# Fitting a nanobody to the helices of a bacterial tautomerase

The nanobody in this tutorial covers a helical surface on a bacterial tautomerase family protein, where acidic and basic side chains lie among a few nonpolar ones. Every structure here is computed, and every verdict on binding is a prediction drawn from the modelled interface, not a measurement.

Target sequence: MSQVKLYGVREQLLPIRERLSDVVHSCVVDALQFPANKRAHRFFYLDKDDFYWPETASERYVILEFMMMEGRTVETKKRLIHLLYERVCEQLDLAVTDLEICILESPAHNWGFRGMTGDEIQLNYTITI

Starting nanobody: EVQLQESGGGLVQAGGSLRLSCAASGRSISRFEMGWFRQAPGKEREFVAEILRSGLYSYYADSVKGRFTISRDNAKNTVYLQMNSLKPEDTAVYYCAAKDFLSSEYDYWGQGTQVTVSS

In silico complex, binder last:
């Protein structure tokens, strides 16, 4: 299970939302061997005055938060982050200093979907890579 | 589309080194993530190494870490695999492969080059 929250300034993020979502999903499918038809992306459009960014960034600053089940290796998660920097920055003309990424994991039993906990369900994809 | 041609294979004694080259034509490799795979007789094709588009990040199969190095020269439209400390179990046909920037799969493959490591 992988869910993505995407944060940015409304005027900067709204116009690129579809392309950003496609590029991010391509990284998730590649790095996590995630099913291509299972996209869970949530966009958080912030007013400029409600969003602070570092001095090294600009108003194009984007935060990606990934929520996923435990089980991936350190190497797999690092590869996901590298792919995101490579593809997002190239495809959207975004500086590397305008992209921040965080991965949050929790055990399978902390997840609920289809009326079951994550440890009660048979997944059609691998989470131990 | 992109065409890939491997070269540099051959016979080498265990402990030796080889450098494989993959020359690309038709399109610049600057947009592709590039990889090396290998297939020994009677076995499935296996991942060896990958280098991302920028050249900054590379990934290796555990069996070759510390011995093999993937690199790319986008100006020469070429990818390399430096293979050091070769072992008999490295004997295989080595394939260069390219993955379009947004693809989840390697869609373009070379014909392969034979590497044979004698004990």
């Amino acid at each position: 299970m992988s869910q993505v929250k995407l944060y940015g300034v409304r005027e900067q993020l709204l116009p690129i939302r579809e392309r950003l979502s496609d590029v991010v999903h391509s990284c998730v499918v590649d790095a996590l061997q995630f099913p291509a038809n299972k996209r869970a992306h949530r966009f958080f459009y912030l007013d400029k005055d409600d969003f602070y960014w570092p001095e090294t960034a600009s108003e194009r600053y984007v935060i990606l938060e990934f929520m996923m089940m435990e089980g991936r290796t350190v190497e797999t998660k690092k590869r996901l982050i590298h792919l995101l920097y490579e593809r997002v920055c190239e495809q959207l003309d975004l500086a590397v200093t305008d992209l921040e990424i965080c991965i949050l994991e929790s055990p399978a039993h902390n997840w609920g979907f289809r009326g079951m906990t994550g440890d009660e369900i048979q997944l059609n994809y691998t989470i131990t890579i | 589309e992109v065409q890939l041609q491997e070269s540099g294979g051959g016979l080498v004694q265990a402990g030796g080194s080889l450098r494989l080259s993959c020359a690309a034509s038709g399109r610049s490799i600057s947009r592709f993530e590039m990889g090396w795979f290998r297939q020994a007789p009677g076995k499935e094709r296996e991942f060896v190494a990958e280098i991302l588009r920028s050249g900054l990040y590379s990934y290796y199969a555990d069996s070759v870490k510390g011995r093999f190095t993937i690199s790319r020269d986008n100006a020469k439209n070429t990818v390399y695999l430096q293979m050091n400390s070769l072992k008999p179990e490295d004997t295989a046909v080595y394939y260069c492969a390219a993955k379009d920037f947004l693809s989840s799969e390697y869609d373009y493959w070379g014909q392969g080059t034979q590497v044979t490591v004698s004990s």

Numbering runs sequentially along each chain. Each trial edits the parent, meaning the best nanobody so far.

## The loops facing target Arg79, Glu86 and Arg87

Trial 1: What do E50W in CDR2 and S103A in CDR3 do to the starting design?

Prediction: A large loss. Binder Glu50 forms a salt bridge with target Arg79, while binder Ser103 only grazes the surface. The variant has no reliable pose, plausibly because tryptophan trades that charge pair for bulk, though neither edit is tested alone.

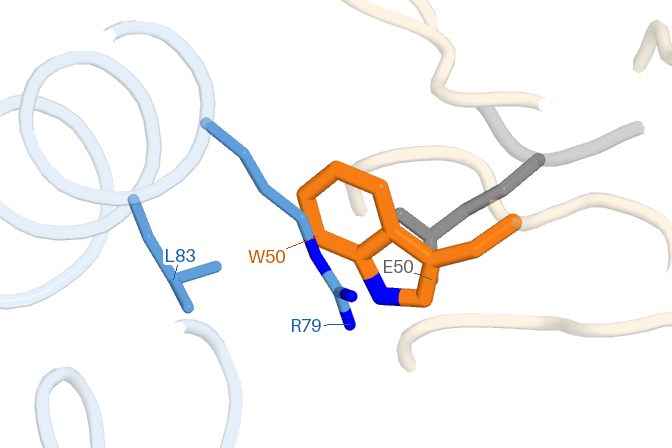
E50W beside target Arg79 and Leu83, with the old side chain gray, the new one orange and target residues blue. Throughout, dashed lines are the polar contacts of just the one model drawn; only those that persist from model to model count as bonds in the text.

Trial 2: How do the CDR2 edits S54G and Y57K fare?

Prediction: They rank far worse. Binder Ser54 hydrogen-bonds to target Glu86 through both backbone and side chain, and binder Tyr57 rests against target His82 and Glu86. Losing the serine hydroxyl and the aromatic ring may explain why the variant cannot be placed with confidence.

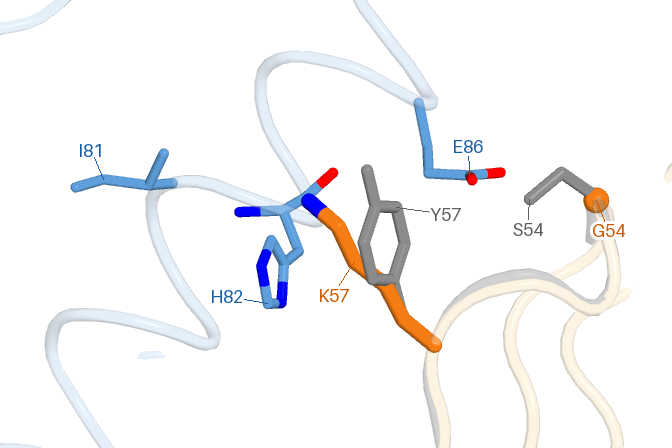
S54G and Y57K, overlaid on the parent's pose, with target Ile81, His82 and Glu86.

Trial 3: What if CDR3 takes F101R, S103L and S104I?

Prediction: The design ranks worse. Binder Phe101 lies against target Arg87 and Gln91, with a backbone hydrogen bond to the former. Arginine keeps only the Gln91 contact and pairs with target Glu90, but approaches the like charge of target Arg19. Binder Ile104 newly meets target Val29, and binder Leu103 adds little. The new contacts apparently do not repay the costs.

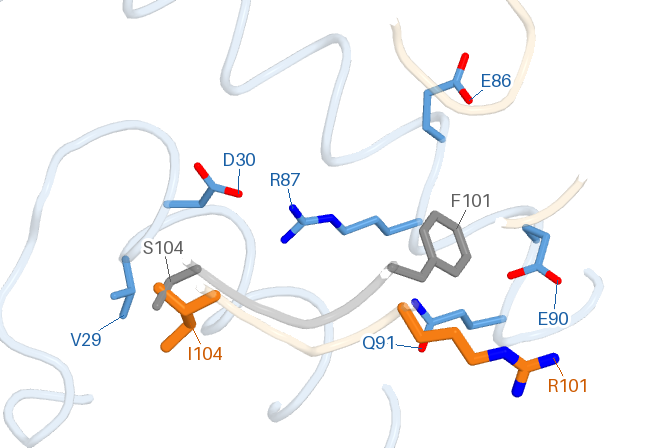
F101R and S104I with target Val29, Arg87, Glu90 and Gln91.

## The patch around target His82

Trial 4: What follows from L52S and Y59M in CDR2?

Prediction: A large loss, with no dependable pose. Binder Leu52 covers target His82, Leu83 and Glu86, while binder Tyr59 leans on target Arg79 and hydrogen-bonds to His82. Serine probably covers too little, and methionine lacks the tyrosine's hydroxyl.

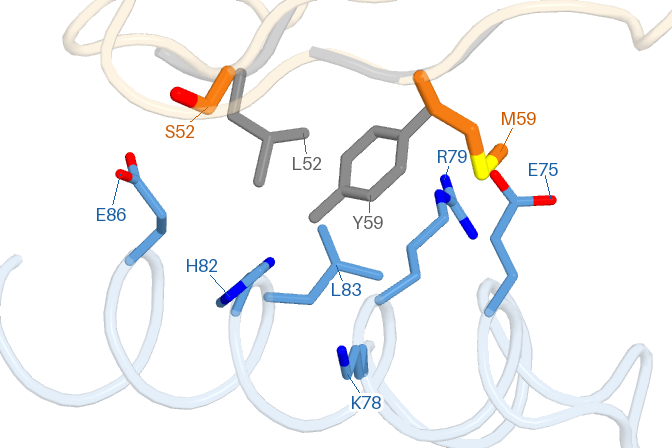
L52S and Y59M, overlaid on the parent's pose, with target Arg79, His82, Leu83 and Glu86.

Trial 5: How do charges at those positions, L52E and Y59K, compare with the parent?

Prediction: They rank far worse. The pose is uncertain, but glutamate would put a negative charge beside the target's nonpolar Leu83 and acidic Glu86, and lysine a positive one beside its Arg79. Either mismatch could contribute.

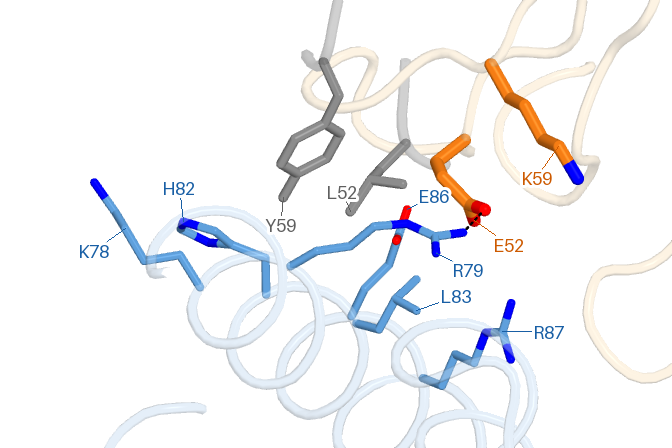
L52E and Y59K with target Arg79, His82, Leu83 and Glu86.

Trial 6: What happens with L52F and Y57W in CDR2, plus F101I in CDR3?

Prediction: A gain, making this the new parent. Binder Phe52 keeps leucine's contacts and also reaches target Arg79. Binder Trp57 still lies against target His82 and Glu86 and adds a hydrogen bond to His82. Binder Ile101 retains target Gln91 but releases Arg87. The larger CDR2 side chains may cover the helix more fully, although no single edit can take the credit.

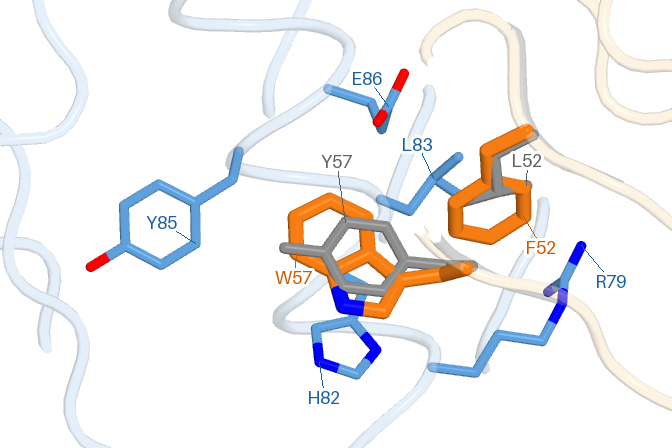
L52F and Y57W with target Arg79, His82, Leu83 and Glu86.

## The charges at target Asp30, Glu75 and Glu90

Trial 7: Where do K99R and S103Y in CDR3 leave the design?

Prediction: It ranks far worse. Binder Arg99, like the lysine, pairs with target Asp30 near the positive Arg79 and Arg87. In this parent, binder Ser103 makes a backbone hydrogen bond to target Arg87. Tyrosine loses it, and binder Leu102 leaves target Ser26, suggesting that the added bulk unsettles the loop.

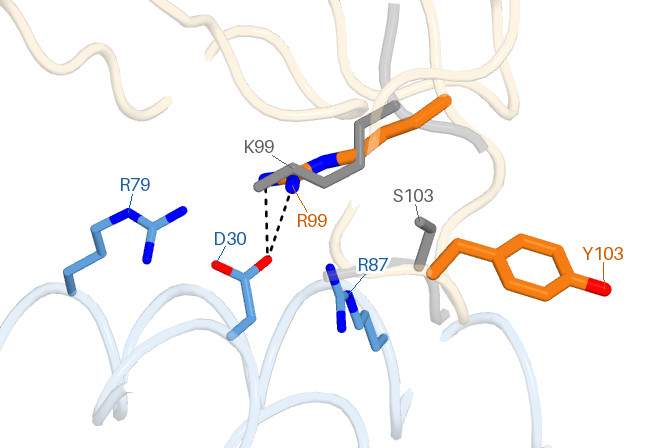
K99R and S103Y with target Asp30, Arg79 and Arg87.

Trial 8: What comes of the reversion F52L together with Y59T and S103L?

Prediction: A large loss. Binder Leu52 falls short of target Arg79. Binder Thr59 still touches that arginine but gives up tyrosine's contact with target Glu75 and its hydrogen bond to His82, while binder Leu103 loses the backbone bond to target Arg87. The binder's unedited Trp57 also changes partners, gaining target Lys78 and Arg79 but losing its His82 bond and Glu86 contact. The missing hydrogen bonds are a likely cost.

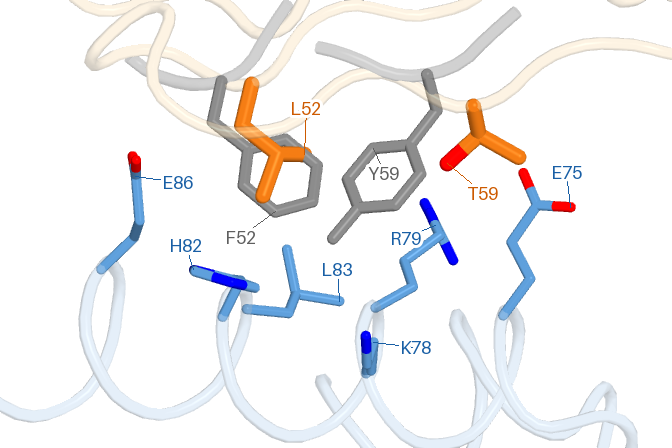
F52L and Y59T with target Glu75, Lys78, Arg79, His82 and Glu86.

Trial 9: What is the effect of R31I in CDR1 and R53M in CDR2?

Prediction: The pair ranks better and is carried forward. Binder Arg31 and Arg53 form salt bridges with target Glu90 and Glu86, respectively, and both bridges disappear. The new Ile31 only brushes target Glu90. The new Met53 drops its contact there but lies against target Glu86 and keeps the backbone hydrogen bond to it. These contacts do not readily explain the gain, though exposed salt bridges are often worth little because water competes for both partners.

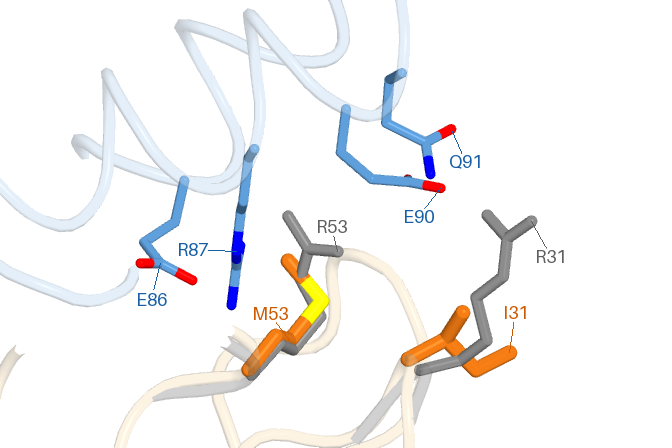
R31I and R53M with target Glu86 and Glu90.

Trial 10: How does the parent respond to M53H and the CDR3 edit D107S?

Prediction: With a gain, so both edits stay. Binder His53 keeps methionine's contacts, adds hydrogen bonds to the side chain and backbone of target Glu86, and reaches target Glu90. A ring able both to pack and to hydrogen-bond seems to suit this acidic spot. Binder position 107 has no lasting target contact before or after, but removing its charge could still matter.

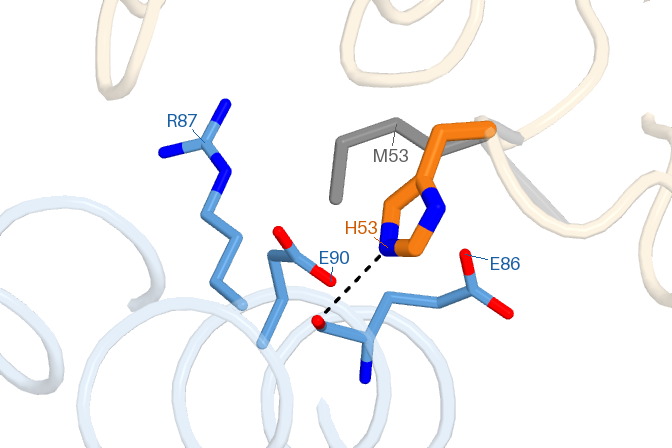
M53H with target Glu86, Arg87 and Glu90.

## The CDR2 face and the CDR3 tip

Trial 11: What do L56V and Y59F do in CDR2?

Prediction: They bring a large loss and leave the pose unresolved. Binder Leu56 hardly meets the target, so suspicion falls on binder position 59, where phenylalanine keeps the ring but lacks the hydroxyl that bonds to target His82. An effect of valine on loop shape remains possible.

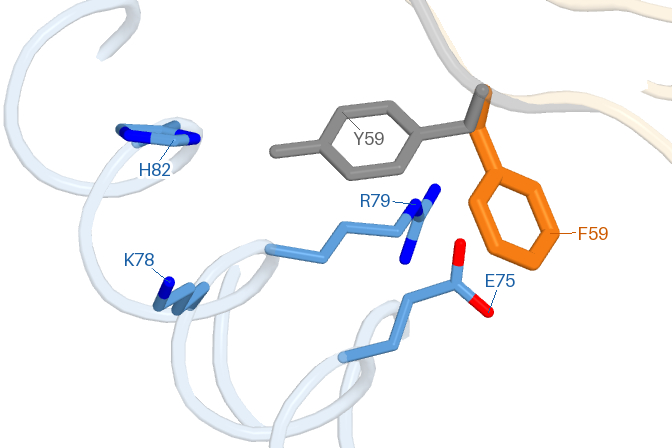
Y59F, overlaid on the parent's pose, with target Glu75, Arg79 and His82.

Trial 12: How about S54N in CDR2 with L102I in CDR3?

Prediction: This ranks far worse, and no trustworthy pose emerges. Binder Ser54 bonds to target Glu86, and binder Leu102 nestles among target Val23, Arg87 and Gln91. Asparagine is longer than serine, and isoleucine branches nearer the backbone than leucine, so exact shape may matter at one or both sites.

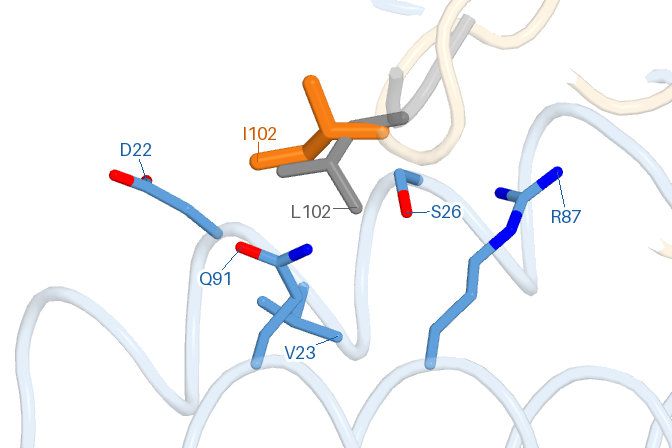
L102I with target Val23, Arg87 and Gln91.

Trial 13: What results from F52H and Y59L?

Prediction: A large loss, without a convincing placement. Histidine brings a smaller, more polar ring to the patch containing target Leu83, and leucine cannot hydrogen-bond to target His82. Either could disturb how CDR2 sits on the helix.

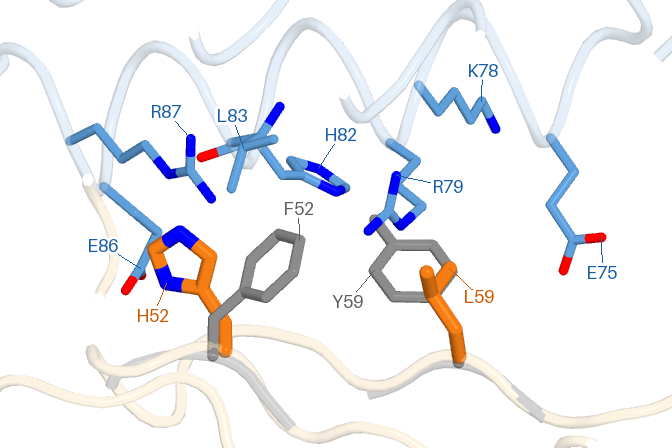
F52H and Y59L, overlaid on the parent's pose, with target Arg79, His82 and Leu83.

Trial 14: How do S54R, L56N and L102Y rank together?

Prediction: Far worse than the parent. Arginine replaces the small serine bonded to target Glu86, tyrosine replaces the leucine against target Val23, and asparagine alters a marginal contact. Crowding is a reasonable guess, but the pose is too uncertain to show it.

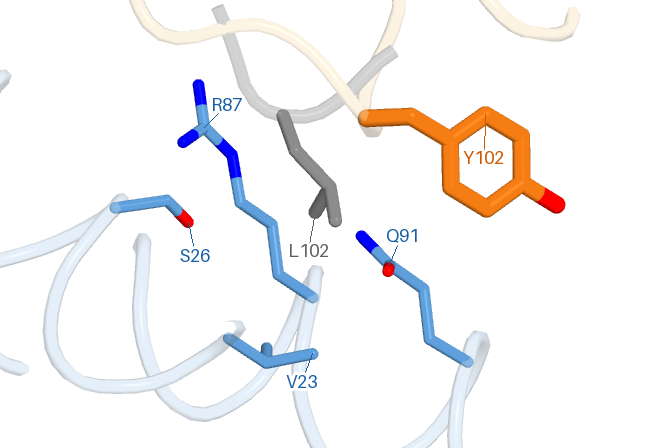
L102Y with target Val23, Ser26, Arg87 and Gln91.

Trial 15: What if E50Q, F52H and K99R are combined?

Prediction: The loss is large, and the nanobody finds no reliable position. Glutamine cannot keep the salt bridge to target Arg79, and histidine makes a packing residue more polar. Arginine preserves the charge facing target Asp30 but changes its shape. Any of the three may contribute.

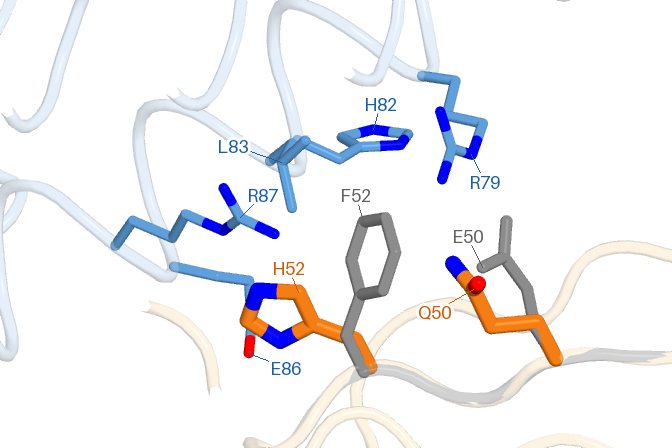
E50Q and F52H, overlaid on the parent's pose, with target Arg79, His82 and Leu83.

Trial 16: What do F52Y, S54Y and Y59E yield?

Prediction: A design that ranks far worse, with its pose in doubt. The edits would add a hydroxyl near target Leu83, put a bulky ring beside target Glu86, and replace an aromatic ring with a negative charge near target Glu75. Each is a plausible misfit.

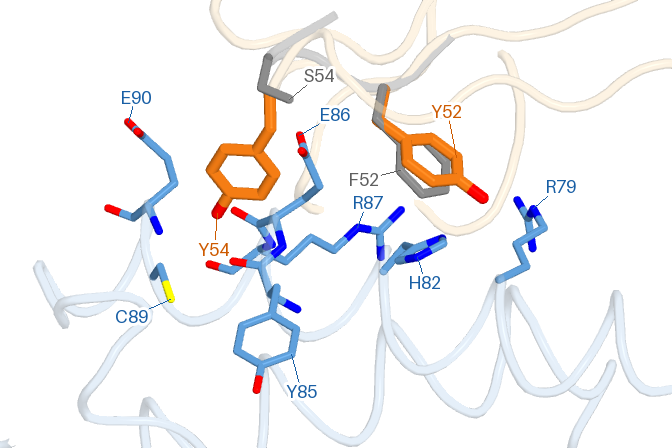
F52Y and S54Y, overlaid on the parent's pose, with target Arg79, His82, Glu86 and Glu90.

## What this target wants from a binder

The best design comes from trial 10. It carries R31I, L52F, R53H, Y57W, F101I and D107S, ranks far better than the start, and has a confidently predicted interface.

Final nanobody: EVQLQESGGGLVQAGGSLRLSCAASGRSISIFEMGWFRQAPGKEREFVAEIFHSGLWSYYADSVKGRFTISRDNAKNTVYLQMNSLKPEDTAVYYCAAKDILSSEYSYWGQGTQVTVSS

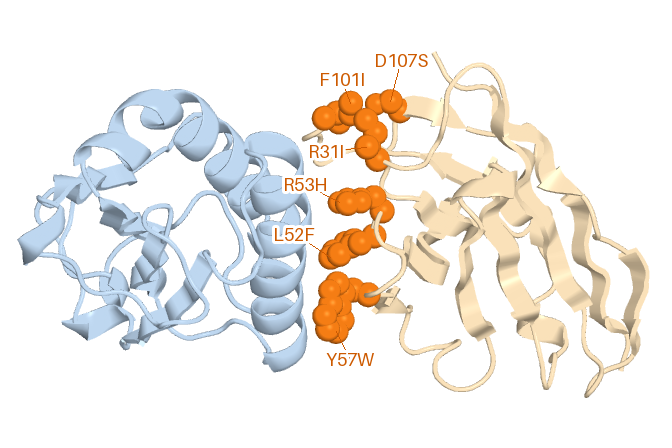
The final complex, with the target pale blue, the binder pale orange and side chains that differ from the start as orange spheres.

The predictions favor an aromatic CDR2 spread along the target helix from Glu75 to Glu90. Binder Phe52 and Trp57 supply broad packing, binder Tyr59 offers a hydroxyl to target His82, and binder His53 and the small Ser54 hydrogen-bond to target Glu86.

Around this core, the favored design keeps complementary charges: binder Glu33, Glu50, Lys65 and Lys99 pair with target Arg87, Arg79, Glu75 and Asp30, respectively. In CDR3, the binder's nonpolar Leu102 fits against target Val23, Arg87 and Gln91, while its small Ser103 bonds through the backbone to target Arg87. Not every acid needs a countercharge, since the design ranks better without arginines at binder positions 31 and 53.

The predictions disfavor designs that put a polar side chain at binder position 52 or replace binder Glu50, Ser54, Tyr59, Lys99, Leu102 or Ser103, even with a similar residue. Because every trial combines edits, these warnings reflect patterns across designs and do not isolate any one position.